# Fitting a minibinder to a peptidase C39-like domain

An exposed β-strand poses a double chemical problem. Its backbone offers hydrogen bonds that need precisely aligned partners, while the side chains around it mix greasy surface with charge. Our target, a peptidase C39-like domain-containing protein, presents such a site to a 93-residue minibinder. The structures and outcomes here are all computed, and none is measured.

Target sequence: MIQRHQLFRHEPHNDIFGDCHRTALGCLLDLEPWQVPHFAQLANTVPGYEWEAGQAEFLASMGLCSADVLFGGDGPIEGVFDFMQSRNPKAYYLLGGRSPRGTNHTVVCCGGGYAWDPHPDGGFLVGPLSNGFYEITFLMPLAMQLQEAA

Starting binder: MSKYAKKALRFLSDFFDIDESLSPNSFVFDFINNLLFDDDDDDDDDDDDLRAFVEVETDEGEIYEYLFDPDNKDGFSLPKNARVRKIRIEVLR

The two are predicted to dock like this:
């Protein structure tokens, strides 16, 4: 895992979308931000492009897929951390929620706590995503499972 | 195994031993159980409602969802000509 700041602040009125998620994903993969597609920008500027499909295609090209865990946002974020501390105390993952700036945001976590905020101003998360969930993203091997299936 | 698959396993605290002979059903089942459930201690987990869906994509691009049942390993069967696209889990509190 490497620590990198995102390249773009979120300025949707200028059609510039913050790249925290692709940057956080790059941090897990030891990649620079520009080595990971800016899924949010593409989803907002390319007709027919969907964020989840684009991420799945990128991950598959690396022999990976994601496991996404959705927690209802009516509980405190500490419930997410307690869940992860008891089950995966040393695992690294991405956590989606609302930033102090009011935006949907992705940070890197480990076990029961934060590890890295790709936003240069920091502050991690203060609530759930706009869809009402906290979202964990894990990476898992893909190609080895499918090779063994064939 | 790709270098990126090895990186992903390091982030799962190395609780997976990669064995290229593992069946796809066994790997997916063990991955979900190790990630979301304590080892064999179910006493602390009884209050969490978990719904896990395994999304697969066929060679023809069709997407199917399969409901995961942690208590029924022998009944868990993924299509042979499909890849795991993602796993989606909902935790109800």

In the starting model, the binder's third strand pairs with the target's strand through I87, I89 and V91. The binder's first two helices cover a hydrophobic surface that includes target L139, M140 and P141. A script picks the swaps, and each variant is built on the best design so far.

## Variant 1: F11V/F27Q/K86Q/I87N

Problem: Where does F11V/F27Q/K86Q/I87N stand against the starting design?

Solution: Far behind in predicted binding, so it is dropped. The variant cannot be placed reliably on the target. Originally, binder F11 rests against target L28 and Y92, F27 against P141, and I87 against A67 and M140, while K86 forms salt bridges with E52 and D68. Losing hydrophobic bulk and a charge together plausibly explains the result, but no single swap can be blamed.

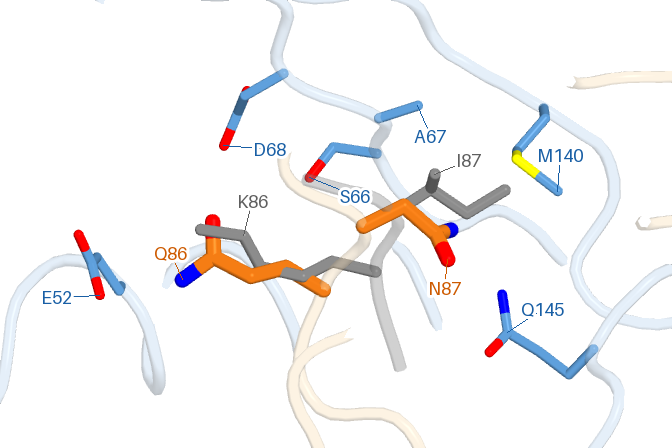
I87N and K86Q near target E52, S66, A67, D68 and M140, with old side chains in gray, new ones in orange and target residues in blue. Throughout, dashed lines are the polar contacts of just the one model drawn; the discussion ignores those that don't recur across predictions.

## Variant 2: A82L

Problem: Does A82L affect how the binder holds the target?

Solution: It seems to: predicted binding improves, and the swap is kept. Neither alanine nor leucine at this loop position makes lasting contact with the target. Elsewhere, binder L12 gains contact with target M140, F15 with A91 and R85 with A56, while Y4 loses L64. The benefit is presumably indirect, perhaps through how the binder settles.

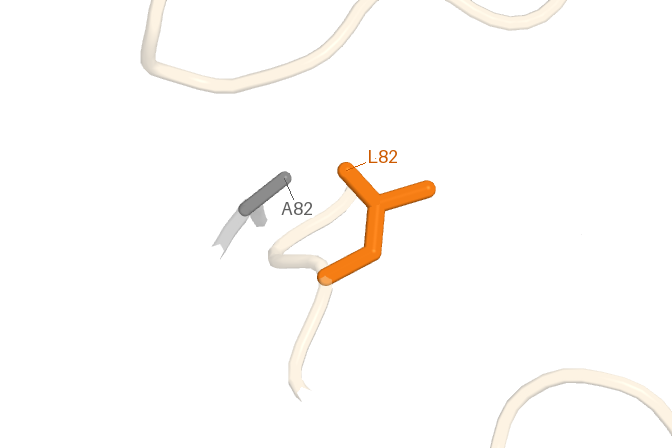
A82L, with no target residue close enough to be drawn.

## Variant 3: M1L/E57D

Problem: Is M1L/E57D a predicted gain, loss or wash?

Solution: A wash, so neither swap is kept. The binder's first residue trades target L146 for A149, one hydrophobic contact for another. Position 57, in the first strand, stays off the interface. Binder L35 picks up target F83, and L35 and D48 gain backbone hydrogen bonds to R87, without evident benefit.

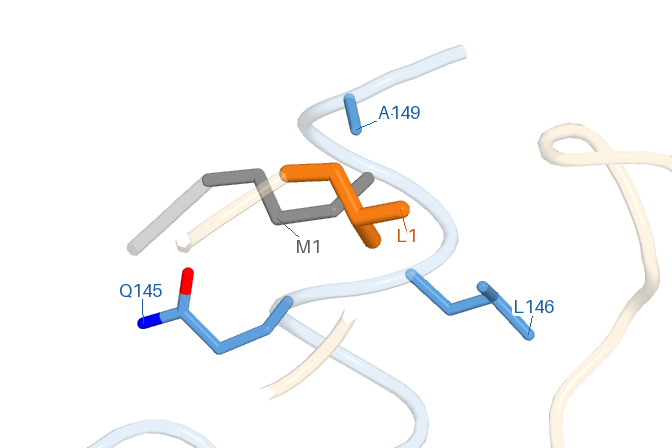
M1L near target Q145, L146 and A149.

## Variant 4: S2N

Problem: Is S2N expected to harm binding?

Solution: Yes, it is predicted to be harmful here and is dropped. Binder S2, in the N-terminal loop, hydrogen-bonds to the backbone of target M62. With asparagine, the binder's position becomes uncertain. The longer side chain may not suit that bond's geometry in this design, though no dependable structure confirms it.

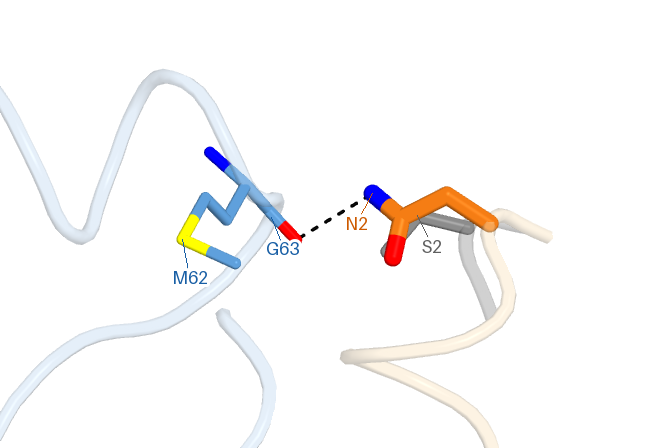
S2N near target M62 and G63.

## Variant 5: I87E

Problem: Would I87E leave binding unaffected?

Solution: No, predicted binding falls sharply, and the swap is rejected. Binder I87 pairs its backbone with target S66 and D68 and sets its side chain against A67 and M140. The glutamate variant yields no trustworthy complex. Burying a charge on that nonpolar surface is probably costly, and glutamate also favors strands less than isoleucine does.

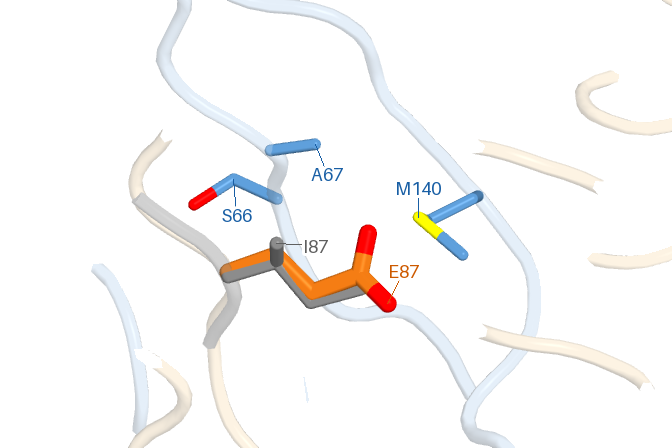
I87E near target S66, A67 and M140.

## Variant 6: S2N/L67F

Problem: Does S2N/L67F do anything to binding?

Solution: Yes, it weakens predicted binding and is discarded. Binder L67 lies in the second strand, off the interface, while S2 bonds to target M62. Again no clear binding arrangement emerges. S2N alone already does this, so we learn little about L67F beyond its failure to compensate.

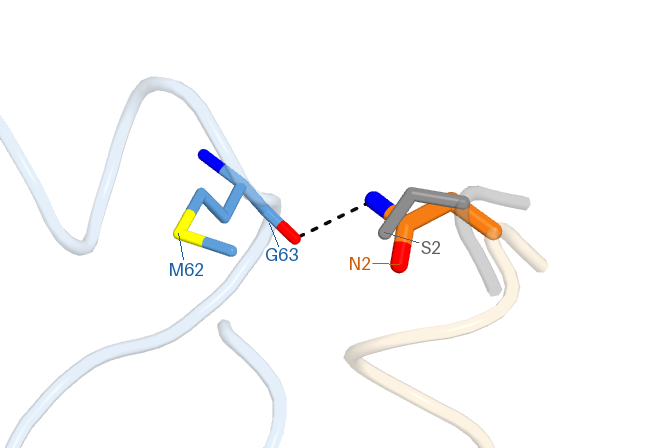
S2N near target M62 and G63.

## Variant 7: M1L/F11L/S13G/F15G

Problem: Where does M1L/F11L/S13G/F15G stand against the best design so far?

Solution: Ahead in predicted binding, and all four swaps carry forward. In helix 1, binder F11 touches target A91 and Y92. Its replacement, L11, contacts L28 and Y92 and makes a backbone-to-backbone hydrogen bond with Y92. In the following loop, G15 gives up phenylalanine's contacts with target N88, K90 and A91 but makes a backbone hydrogen bond to N88. G13 grazes those same residues, and L1 keeps methionine's contact with L146.

Binder Y4, A5 and K7 also gain contacts, while L12 loses target M140 and P141. Smaller side chains and flexible glycines may let the backbone approach more closely, though the credit belongs to the group.

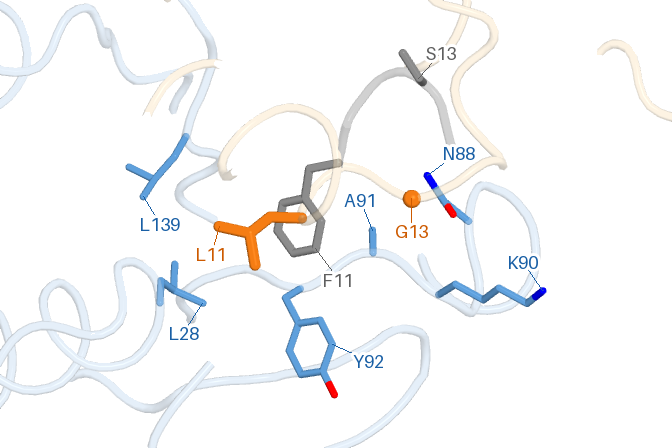
F11L and S13G near target L28, N88, K90, A91, Y92 and L139.

## Variant 8: A5Q/R88K

Problem: Does A5Q/R88K affect binding?

Solution: It doesn't appear to in the predictions, so the best design so far stays. Binder Q5, in helix 1, keeps alanine's contact with target P141, reaches L146 and hydrogen-bonds to the backbone of G63. On the third strand, K88 only skims target D68 and L70, where arginine leaned on L70. Binder D14 also gains a salt bridge with target K90. These changes may cancel, or may each matter little.

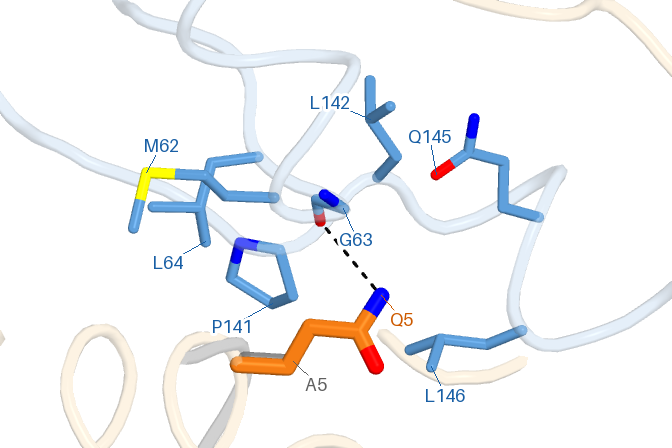
A5Q near target G63, P141 and L146.

## Variant 9: K7Y/D48E

Problem: Is K7Y/D48E a predicted gain, loss or wash?

Solution: A loss, and both swaps are dropped. Binder K7, in helix 1, touches target L29 and forms a salt bridge with D30. Tyrosine keeps L29 and hydrogen-bonds to D30 and the backbone of target M1, but cannot supply the charge. Loop residue E48 retains aspartate's backbone bond to target R87, while binder G15 loses its bond to N88. That loss and the missing salt bridge are both plausible causes.

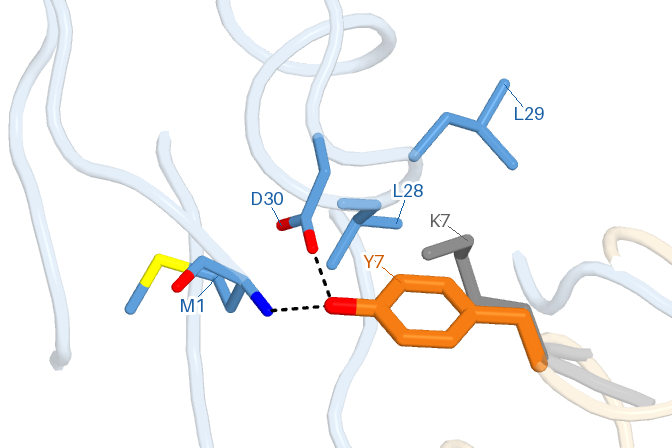
K7Y near target M1, L28, L29 and D30.

## Variant 10: S23N/I89W

Problem: Is S23N/I89W expected to harm binding?

Solution: Yes, severely in the predictions, so it is rejected. No dependable complex results. Binder S23 is a loop residue without regular target contact, whereas I89 pairs with the backbone of target D68 and L70 and nestles against V69. Tryptophan is the likelier culprit, since its large ring could crowd the paired strands, but it is not tested alone.

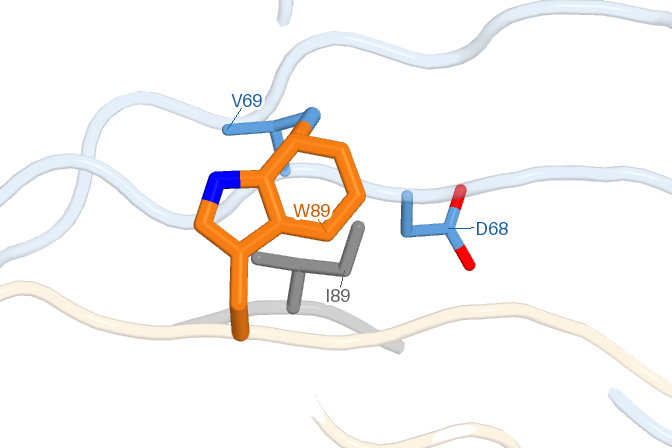
I89W near target D68 and V69.

## Variant 11: L12I/D14E/L22K/F31M

Problem: Would L12I/D14E/L22K/F31M leave binding unaffected?

Solution: No, predicted binding drops, and the set is discarded. Binder L12 contacts target F138 and makes a backbone bond to N88, while I12 loses the bond and only brushes the surface. In helix 2, F31 spans target A67, F138 and M140, but M31 keeps only M140. Loop positions 14 and 22 lose already faint contacts. Binder G15, F27 and L35 also lose their links to target N88, P141 and V69, respectively. Thinner hydrophobic coverage probably contributes.

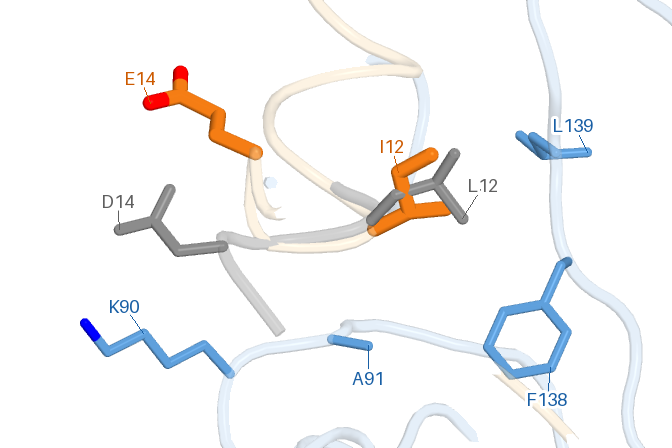
L12I and D14E near target K90, A91, F138 and L139.

## Variant 12: D47V/K86H

Problem: Does D47V/K86H do anything to binding?

Solution: Yes, it strengthens predicted binding, and both swaps are kept. Binder D47, in an acidic loop, has no lasting partner, whereas V47 settles against target F83 and S86. On the third strand, H86 exchanges lysine's salt bridge with target E52 for contact with S66 and a hydrogen bond to D68. Binder L50 also reaches target F71, and A5 reaches Q145. Covering exposed aromatic surface is an appealing explanation, but either swap could be responsible.

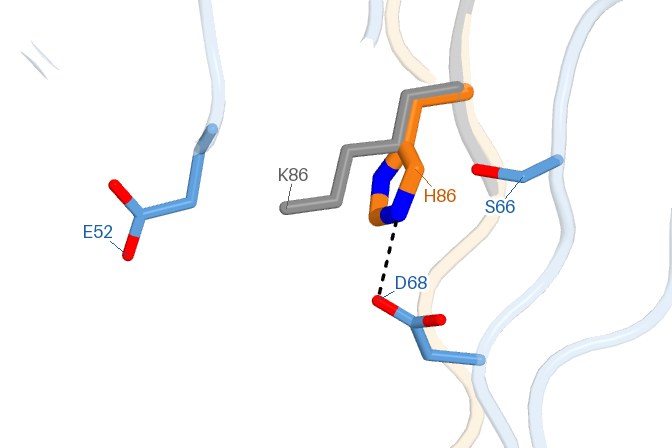
K86H near target E52, S66 and D68.

## Variant 13: L11F/D14E

Problem: Where does L11F/D14E stand against the best design so far?

Solution: Behind in predicted binding, so it is dropped. Binder F11 still touches target L28 and Y92 but lacks leucine's backbone bond with Y92. E14 forms a salt bridge with target K90, which aspartate only grazed. Meanwhile, binder L12 and G15 lose their backbone bonds to N88, and A5 loses Q145. The larger side chains may hold this segment away from the target, at a cost the salt bridge does not repay.

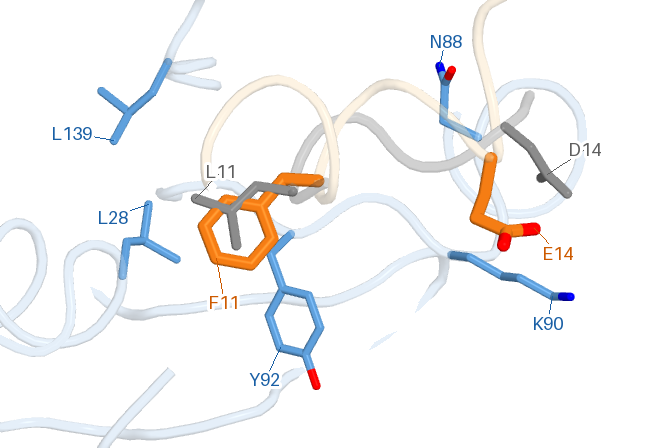
L11F and D14E near target L28, N88, K90, Y92 and L139.

## Variant 14: L11V/I89R

Problem: Does L11V/I89R affect binding?

Solution: It seems to: predicted binding weakens greatly, and the pair is rejected. The binder has no well-defined position on the target. Valine may be too short to replace binder L11 against target L28 and Y92, and it is less comfortable in helices. Arginine puts a long, charged side chain where binder I89 meets target V69. Either could be damaging.

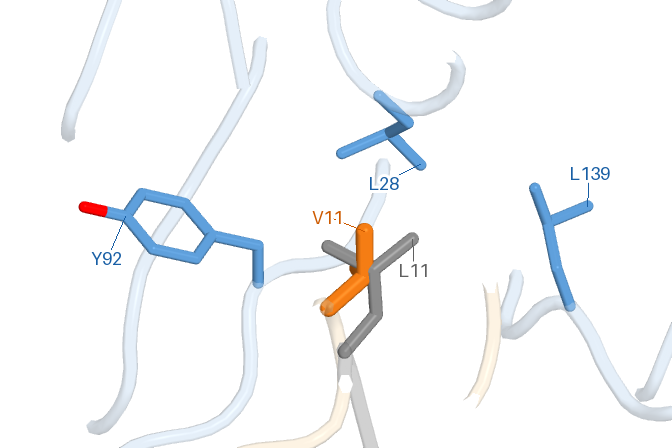
L11V near target L28, Y92 and L139.

## Variant 15: S2N/D38G

Problem: Is S2N/D38G a predicted gain, loss or wash?

Solution: A gain, and both swaps carry forward. By now binder S2 hydrogen-bonds to target Q145 instead of M62. Asparagine keeps a backbone bond to Q145 while also bonding to the backbone of M62. Loop position 38 only skims target R87 before and after, and binder V91 gains side-chain contact with L70.

S2N hurt in variants 4 and 6, so its effect appears to depend on context. The intervening swaps may have repositioned the N-terminus, or D38G may supply the benefit.

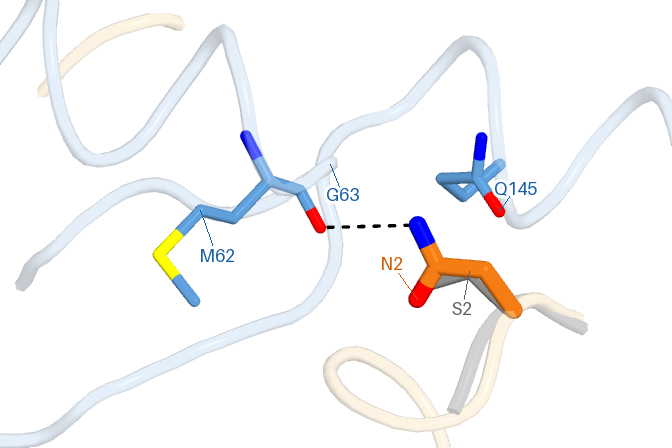
S2N near target M62, G63 and Q145.

## Variant 16: R10E/L22M

Problem: Is R10E/L22M expected to harm binding?

Solution: No, it is predicted to help, and both swaps are kept. Binder position 10, in helix 1, has no persistent target contact with either charge. Loop position 22 only brushes target L146 with either side chain. Binder L1 loses contact with L146, and K7 stops leaning on L29 and D30, though its salt bridge survives. The contacts do not explain this gain.

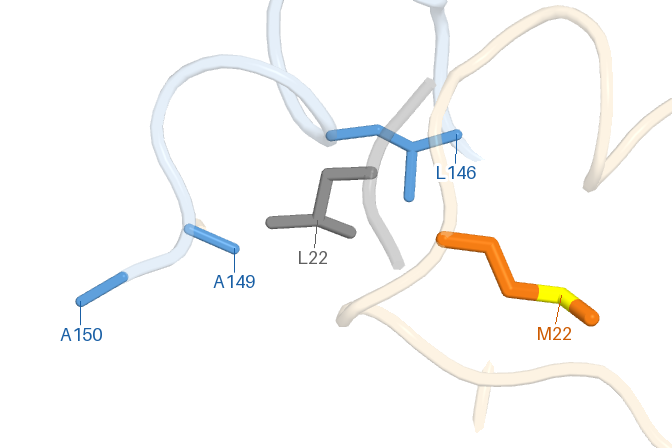
L22M near target L146, A149 and A150.

## The resulting design

The best design overall is variant 16, which carries M1L/S2N/R10E/F11L/S13G/F15G/L22M/D38G/D47V/A82L/K86H. Its predicted binding is far better than that of the start, and its interface is modelled with confidence.

Final binder: LNKYAKKALELLGDGFDIDESMSPNSFVFDFINNLLFGDDDDDDDDVDDLRAFVEVETDEGEIYEYLFDPDNKDGFSLPKNLRVRHIRIEVLR

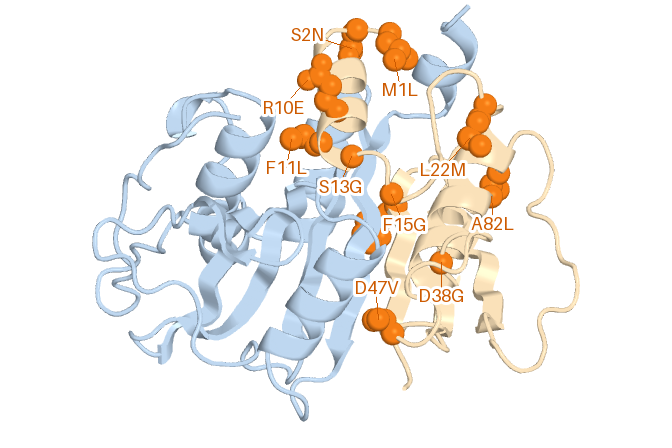
The whole final complex, with the target in pale blue, the binder in pale orange and side chains that differ from the start as orange spheres.

## What this target wants

The predictions favor a binder strand paired with target S66, D68 and L70, with isoleucine at binder positions 87 and 89 and valine at 91. Avoid polar or charged replacements at 87 and large or charged ones at 89. Every such variant fares much worse, although only I87E is tested alone.

They also favor hydrophobic cover for target F138 through P141, supplied by binder A8, L9, L12, F27 and F31. Leucine at 11 and glycines at 13 and 15 accompany backbone bonds to target Y92 and N88. The variants that lose the bond between G15 and N88 all fall behind, even when they add a salt bridge.

At the edges, the favored designs keep a positive K7 beside target D30, a hydrophobic V47 against F83 and a hydrogen-bonding H86 beside D68. Asparagine at binder position 2 is favored only in the later design, alongside D38G, so recheck such swaps whenever the rest of the binder changes.